# Designing a minibinder against a DUF2493 domain-containing protein

An arginine sits midway along a strand of the target, a DUF2493 domain-containing protein, with lysines and histidines nearby. The starting design, a 92-residue minibinder, lays its third strand alongside it.

Target sequence: MTFKVIIAGGRTFNDYEMLKAVCKAALQHKKDIEVVSGTANGADKLGERYAKENGLKLTQFPADWNRYGKSAGYKRNREMALYADALIAFWDGKSKGTKHMIDLAKKSALQIRVKHY

Starting binder: MRKIRLKSKEKMFDFLRRKLKLLGITNYTLEDTENPSVINATIIDGDDTLIIPFKTKVGGKPTLFPVDPDDPLADLILRAGDDDDDDEEVEQ

Predicted starting complex, target first:
């Protein structure tokens, strides 16, 4: 069974060394890892980079802004929370989008690690 | 997977508090969720926040077990103090 982990966070988060350290610590005991990405800038893209550099499966959930407009990000995040087993989030304590992703993950009973920066 | 039988949700919280104390974990909260079958343990360690879900069985006998049966941290919490090996195990 694959362990499906969302890697998400601030759209301006750019500390790849921190992301690598957090993901290594959180995932070191998991065998078959699938990274789940919302394809946004920042933490999502760095999570995709982590998946590629470590040979991990990557599944992308792009938001359909053309079809759903302003609610596309929320709808995409809900789909990810229903699909995945865990969330690793990089949060500045202020981003409402990242807080919303964390809240959705709680609602779906995901294992959650939040790294505050 | 470890399944723990408990009579009430309050006793489930008390059980988890005892286990976390045995592990020396002091900066935590336990809370209900919008899902009545799930309790979250939130552990704060510096700049890291860990949220670990535990499931209660709906209907019949209340039970407490990890949402992810392969989560080693959830298993460590539920097993704290129960079955540690020690140096006094009999050698034959």
């Amino acid at each position: 069974m694959t362990f499906k982990v969302i890697i998400a966070g601030g759209r301006t988060f750019n500390d790849y060394e921190m992301l690598k350290a957090v993901c290594k610590a959180a995932l070191q005991h998991k065998k078959d890892i699938e990274v789940v990405s919302g394809t946004a800038n920042g933490a999502d893209k760095l999570g995709e980079r982590y998946a590629k550099e470590n040979g991990l499966k990557l599944t992308q959930f792009p938001a359909d802004w053309n079809r759903y407009g302003k609610s596309a990000g929320y709808k995409r995040n809900r789909e990810m929370a229903l699909y995945a087993d865990a969330l690793i989030a990089f949060w500045d304590g202020k981003s409402k989008g990242t807080k919303h992703m964390i809240d959705l993950a709680k609602k779906s009973a995901l294992q959650i690690r939040v790294k505050h920066y | 997977m470890r399944k723990i039988r408990l009579k009430s949700k309050e006793k489930m919280f008390d059980f988890l508090r005892r286990k976390l104390k045995l592990l020396g974990i002091t900066n935590y909260t336990l809370e209900d969720t919008e899902n009545p079958s799930v309790i979250n343990a939130t552990i704060i360690d510096g700049d890291d926040t860990l949220i670990i879900p535990f499931k209660t069985k709906v209907g019949g006998k209340p039970t407490l077990f990890p949402v992810d049966p392969d989560d080693p941290l959830a298993d460590l919490i539920l097993r704290a103090g129960d079955d540690d090996d020690d140096d006094e195990e009999v050698e034959q």

All structures and binding outcomes here are computed rather than measured. Each step mutates the reference, the best design so far. Mutated residues are the binder's, and the partners they touch are the target's.

## The paired strands and their flanks

Step 1 puts phenylalanine in place of Asp47, threonine in place of Leu50 and alanine in place of Val67. Loop residue Asp47 touches Lys115 and shares a backbone hydrogen bond with His116, Leu50 lies against Arg113, and Val67 grazes Ala109. Claim: this variant is a better predicted binder. Agree or disagree?

Result: Disagree; it is predicted to bind worse. Phe47 keeps the backbone bond but leaves Lys115 for His116, while the other contacts persist. Losing an acid beside a lysine may contribute.

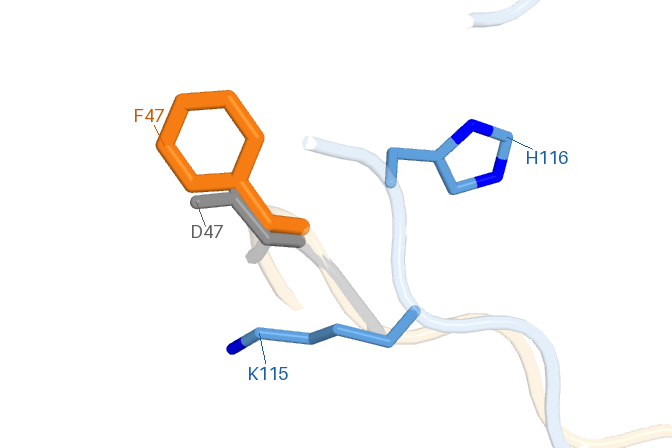
Phenylalanine (orange) in place of Asp47 (gray), with the target's Lys115 and His116 (blue). Throughout, dashed lines are the polar contacts of just the one model drawn; some don't hold up in repeat predictions, and the text doesn't count them.

Step 2 puts leucine in place of Ile51, a strand residue that rests against Lys106 and Ile112 and pairs with the latter's backbone. In the model, does this tighten or loosen the complex?

Result: It loosens the modelled complex. Leu51 keeps the same partners, and the binder's Pro72 gains contact with His29, so the contacts do not explain the loss. Isoleucine's branching near the backbone may suit this strand better.

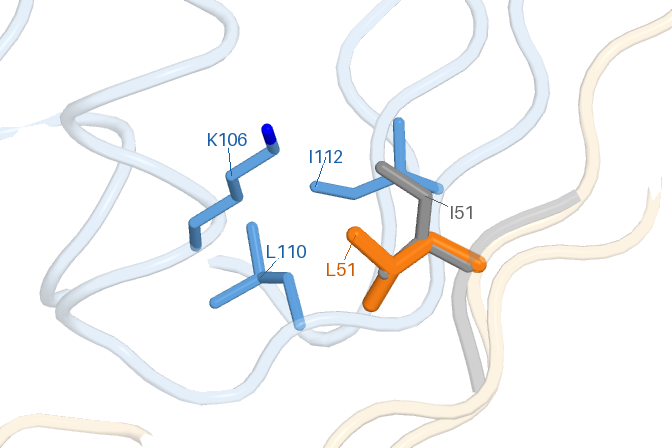
Leucine in place of Ile51, with the target's Lys106, Leu110 and Ile112.

Step 3 puts aspartate in place of Asn40, serine in place of Thr49 and phenylalanine in place of Val67. Thr49 hydrogen-bonds to His116 and to Val114's backbone, while Asn40 brushes Lys106 and Val67 brushes Ala109. Weaker or stronger in prediction?

Result: Far weaker, with no reliably predicted arrangement. Serine favors strands less than threonine does, but no single mutation can be blamed.

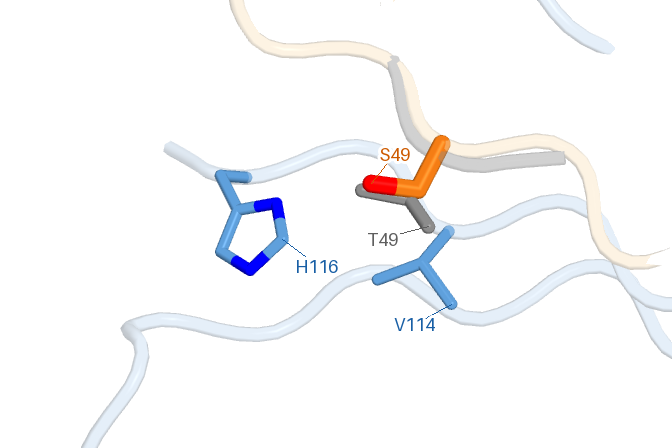
Serine in place of Thr49, with the target's Val114 and His116.

Step 4 puts glutamate in place of Asp48, a strand residue salt-bridged to Lys115. Claim: this variant binds better in the model. Agree or disagree?

Result: Agree, it is predicted to bind better and becomes the reference. Glu48 bridges to Arg113 while still touching Lys115, and the binder's Asp47 gains a salt bridge with Lys115. The longer side chain probably lets each acid serve its own positive partner.

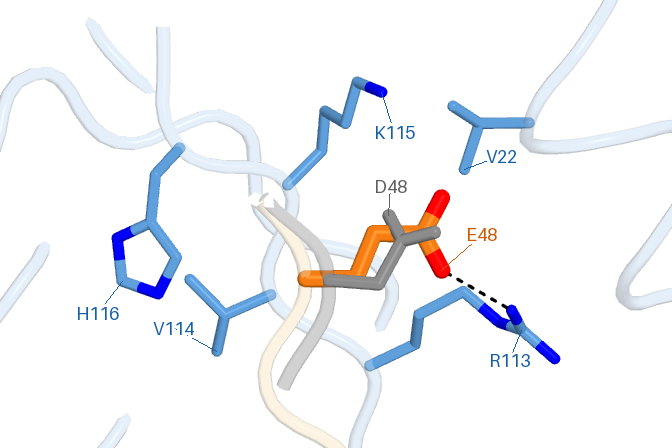
Glutamate in place of Asp48, with the target's Arg113 and Lys115.

Step 5 puts asparagine in place of Thr49, valine in place of Leu50 and phenylalanine in place of Ile51. This stretch pairs with Val114 and Ile112 and touches His116, Arg113 and Lys106. Does the modelled complex tighten or loosen?

Result: It loosens greatly, and the model cannot place the binder with confidence. Changing the strand's center may disrupt the pairing.

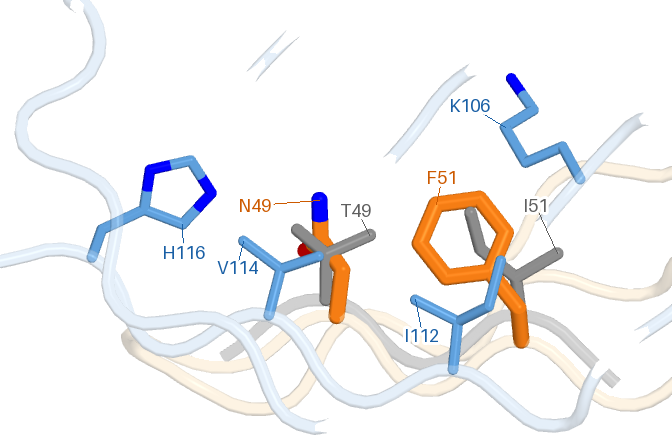
Phenylalanine in place of Ile51 and asparagine in place of Thr49, with the target's Ile112 and Val114.

Step 6 puts arginine in place of Leu50, leucine in place of Ile51 and asparagine in place of Asp68. Leu50 meets Arg113, Ile51 meets Lys106 and Ile112, and loop residue Asp68 forms a salt bridge with Lys30. Is predicted binding weaker or stronger?

Result: Far weaker in the model. Arg50 brings positive charge close to Arg113, and Asn68 loses the salt bridge, touching Gln111 instead. Both plausibly add to the cost of Leu51, which keeps its contacts.

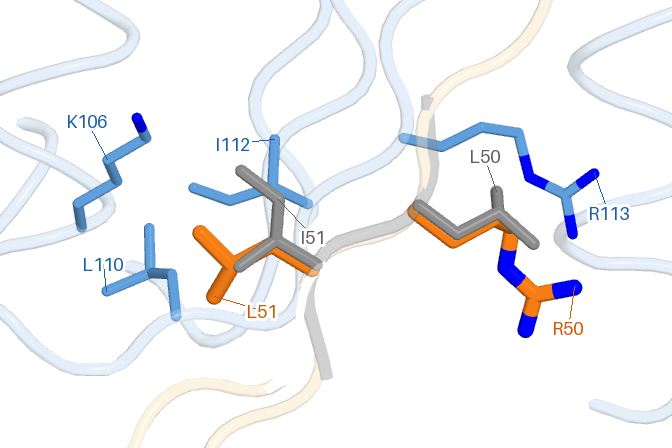
Leucine in place of Ile51 and arginine in place of Leu50, with the target's Ile112 and Arg113.

## The loop beside the strands and the outlying helices

Step 7 puts phenylalanine in place of Leu50, threonine in place of Asp71 and alanine in place of Leu76. Leu50 touches Arg113, loop residue Asp71 touches Gln111, and helical Leu76 has no lasting partner. Claim: predicted binding improves. Agree or disagree?

Result: Agree, the prediction improves, and all three mutations enter the reference. Phe50 lies against Arg113, Thr71 adds a hydrogen bond to Gln111, and Ala76 stays off the interface. The ring or the new bond could help, but neither is tested alone.

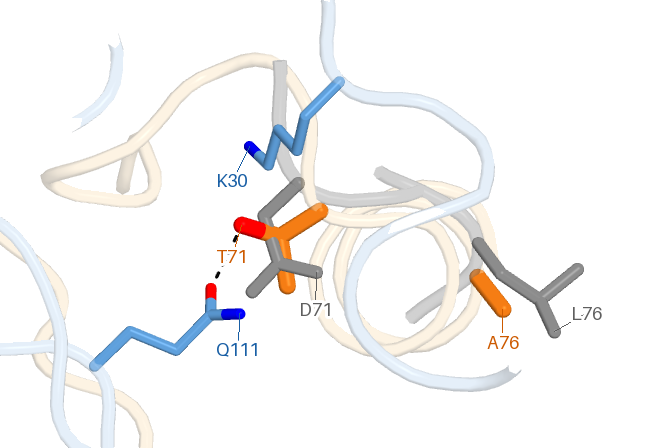
Threonine in place of Asp71 and alanine in place of Leu76, with the target's Lys30 and Gln111.

Step 8 puts arginine in place of Phe13, asparagine in place of Asp32 and threonine in place of Asp70. Only loop residue Asp70 steadily meets the target, touching Lys30 and making a backbone hydrogen bond with it. Does the modelled complex tighten or loosen?

Result: Neither; the prediction is about equal, and the reference stays. Thr70 and the binder's Thr71 both hydrogen-bond to Lys30, perhaps making up for the aspartate.

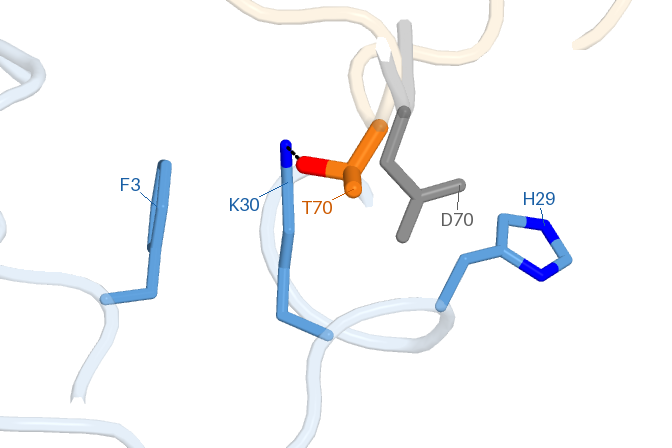
Threonine in place of Asp70, with the target's Phe3, His29 and Lys30.

Step 9 puts aspartate in place of Glu48, leucine in place of Phe50 and aspartate in place of Thr71. Glu48 bridges to Arg113, Phe50 leans on that arginine, and Thr71 hydrogen-bonds to Gln111. Weaker or stronger in prediction?

Result: Weaker in the model. Asp48 returns to Lys115, the binder's Asp47 loses its salt bridge, and its Asp70 loses the bond to Lys30. Leu50 and Asp71 retain their predecessors' contacts, so poorer charge pairing is a likely cause.

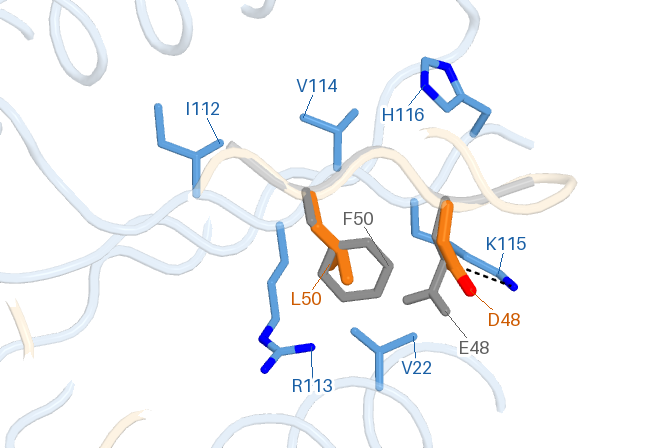
Aspartate in place of Glu48 and leucine in place of Phe50, with the target's Arg113 and Lys115.

## The central strand and the scaffold around it

Step 10 puts glutamine in place of Asp47, valine in place of Ile51 and tyrosine in place of Pro53. Asp47 bridges to Lys115, Ile51 meets Lys106 and Ile112, and Pro53 nestles against Ala109, Leu110 and Gln111. Claim: this is a better predicted binder. Agree or disagree?

Result: Disagree; it is predicted to bind worse. The backbone bonds survive, but Gln47 loses Lys115, Val51 loses Lys106, and Tyr53 touches only Ala109. A new hydrogen bond from the binder's Thr42 to Lys106 apparently cannot compensate.

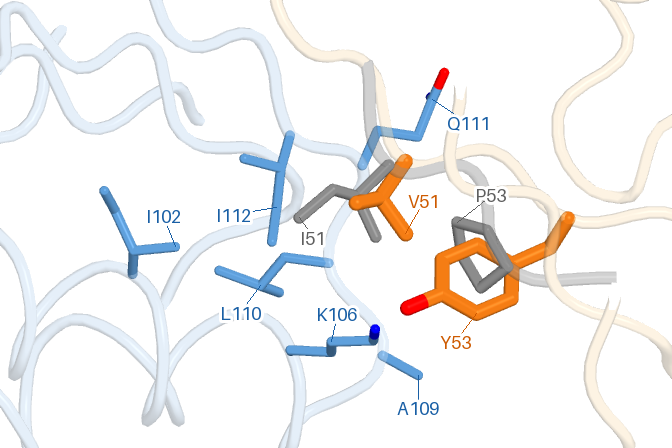
Valine in place of Ile51 and tyrosine in place of Pro53, with the target's Lys106, Ala109 and Ile112.

Step 11 puts lysine in place of Glu10, a first-helix residue without a stable target partner. Does the modelled complex tighten or loosen?

Result: Neither; predicted binding is about the same, and Glu10 stays. Lys10 also lacks a partner, so the charge reversal is probably too remote to matter.

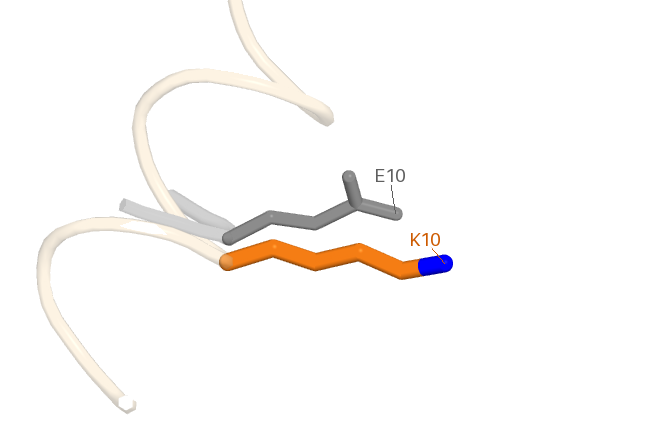
Lysine in place of Glu10, with no target residue close enough to draw.

Step 12 puts arginine in place of Ile51, which lies against Lys106 and Ile112. Is predicted binding weaker or stronger?

Result: Far weaker, with no dependable model of the complex. A long, positive side chain probably suits neither the hydrophobic Ile112 nor the positive Lys106.

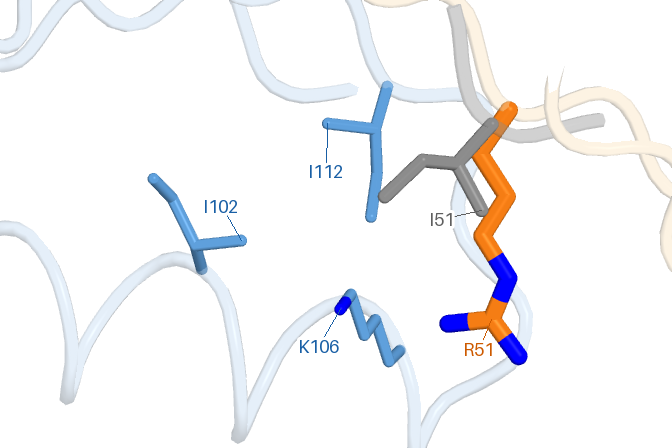
Arginine in place of Ile51, with the target's Ile102, Lys106 and Ile112.

Step 13 puts tyrosine in place of Glu48, tryptophan in place of Thr49 and methionine in place of Pro53. Glu48 bridges to Arg113, Thr49 bonds to Val114 and His116, and Pro53 covers Ala109 through Gln111. Claim: predicted binding improves. Agree or disagree?

Result: Disagree; the prediction is far worse, and the binder's placement is uncertain. Lost charge and added bulk may both hurt.

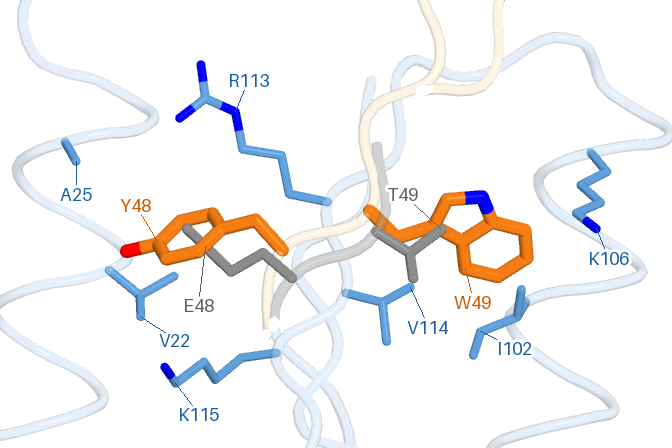
Tryptophan in place of Thr49 and tyrosine in place of Glu48, with the target's Arg113, Val114 and Lys115.

Step 14 puts histidine in place of Thr49 and tryptophan in place of both Ile51 and Asp68. Thr49 hydrogen-bonds to His116, Ile51 meets Lys106 and Ile112, and Asp68 bridges to Lys30. Does the modelled complex tighten or loosen?

Result: It loosens greatly in the model. The strands stay paired, Trp51 also reaches Val114, and Trp68 meets the target's Asp85 and Ala109 through Gln111. However, position 49's hydrogen bond to His116 and the Lys30 salt bridge disappear, suggesting that extra bulk cannot replace matched polar contacts.

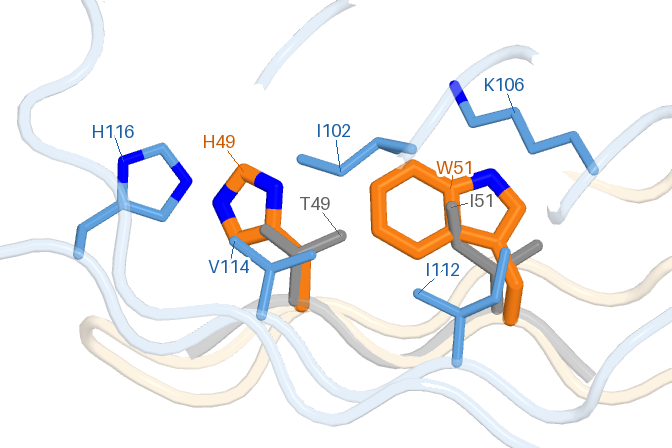
Tryptophan in place of Ile51 and histidine in place of Thr49, with the target's Ile112, Val114 and His116.

## The rim of the interface

Step 15 puts histidine in place of Asn40, isoleucine in place of Phe50 and valine in place of Pro72. Asn40, on the second strand, grazes Lys106, Phe50 touches Arg113, and helical Pro72 touches His29. Weaker or stronger in prediction?

Result: Stronger in the model, and this becomes the reference. His40 settles against Lys106, while Ile50 and Val72 keep the existing partners. Fuller contact with Lys106 or isoleucine's preference for strands may help, though the effects cannot be separated.

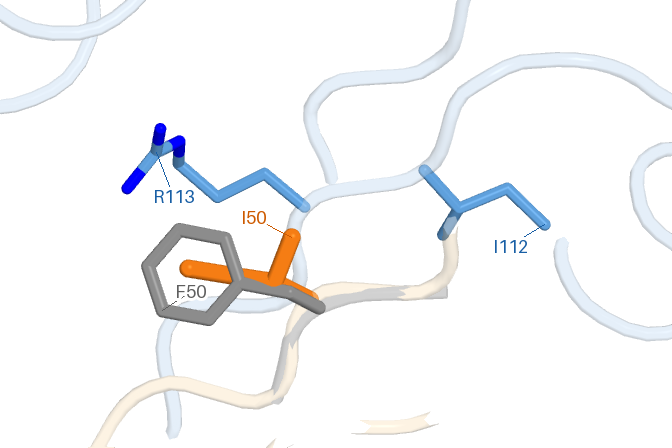
Isoleucine in place of Phe50, with the target's Ile112 and Arg113.

Step 16 puts tyrosine in place of Lys55, aspartate in place of Val58 and threonine in place of Asp70. Strand residue Lys55 and loop residue Val58 lack lasting partners, while Asp70 makes a backbone hydrogen bond with Lys30. Claim: this is a better predicted binder. Agree or disagree?

Result: Disagree; it is predicted to bind far worse. Tyr55 skims Ala109, Thr70 leaves Lys30, and the binder's Asp68 loses its salt bridge. Since Thr70 is tolerated in step 8, the other mutations may be displacing this loop.

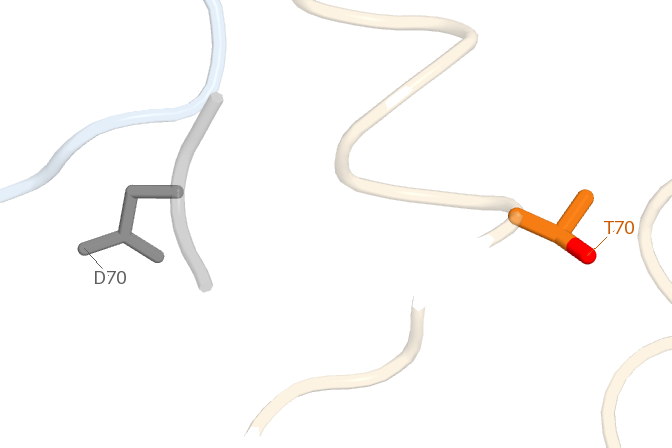
Threonine in place of Asp70, with the old binder laid onto the new pose and no target residue close enough to draw.

## What the target wants

The best design comes from step 15. It has a confidently modelled interface and is predicted to bind far better than the start, carrying forward His40, Glu48, Ile50, Thr71, Val72 and Ala76.

Final binder: MRKIRLKSKEKMFDFLRRKLKLLGITNYTLEDTENPSVIHATIIDGDETIIIPFKTKVGGKPTLFPVDPDTVLADAILRAGDDDDDDEEVEQ

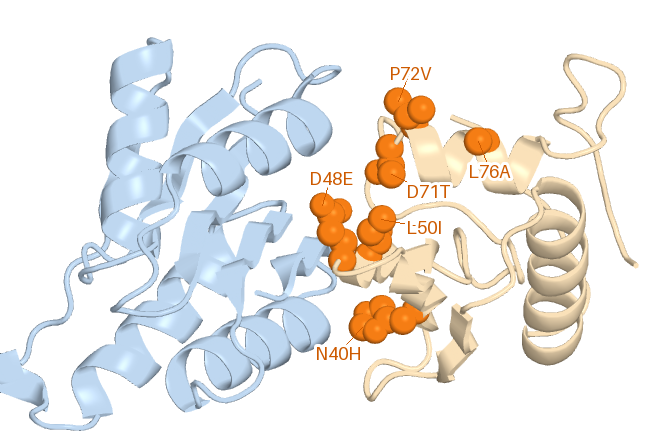
The final complex, with the target pale blue, the binder pale orange and side chains that differ from the start as orange spheres.

The predictions favor a binder strand paired with the target's Ile112 through His116. Acids belong at one end, with Asp47 facing Lys115 and the longer Glu48 reaching Arg113. Next come a small hydrogen-bonding Thr49, a sizeable hydrophobic residue at 50 against Arg113, Ile51 against Lys106 and Ile112, and a compact Pro53. Around the strand, the favored design sets His40 against Lys106, Asp68 and Asp70 beside Lys30, Thr71 beside Gln111 and Val72 against His29.

Only the preferences for Glu48 and Ile51 rest on single mutations; the others are inferred from combinations. The predictions argue against positive charge at binder positions 50 and 51, bulky rings at 49, 51 and 53, even leucine at 51, and removing the acids that form the salt bridges.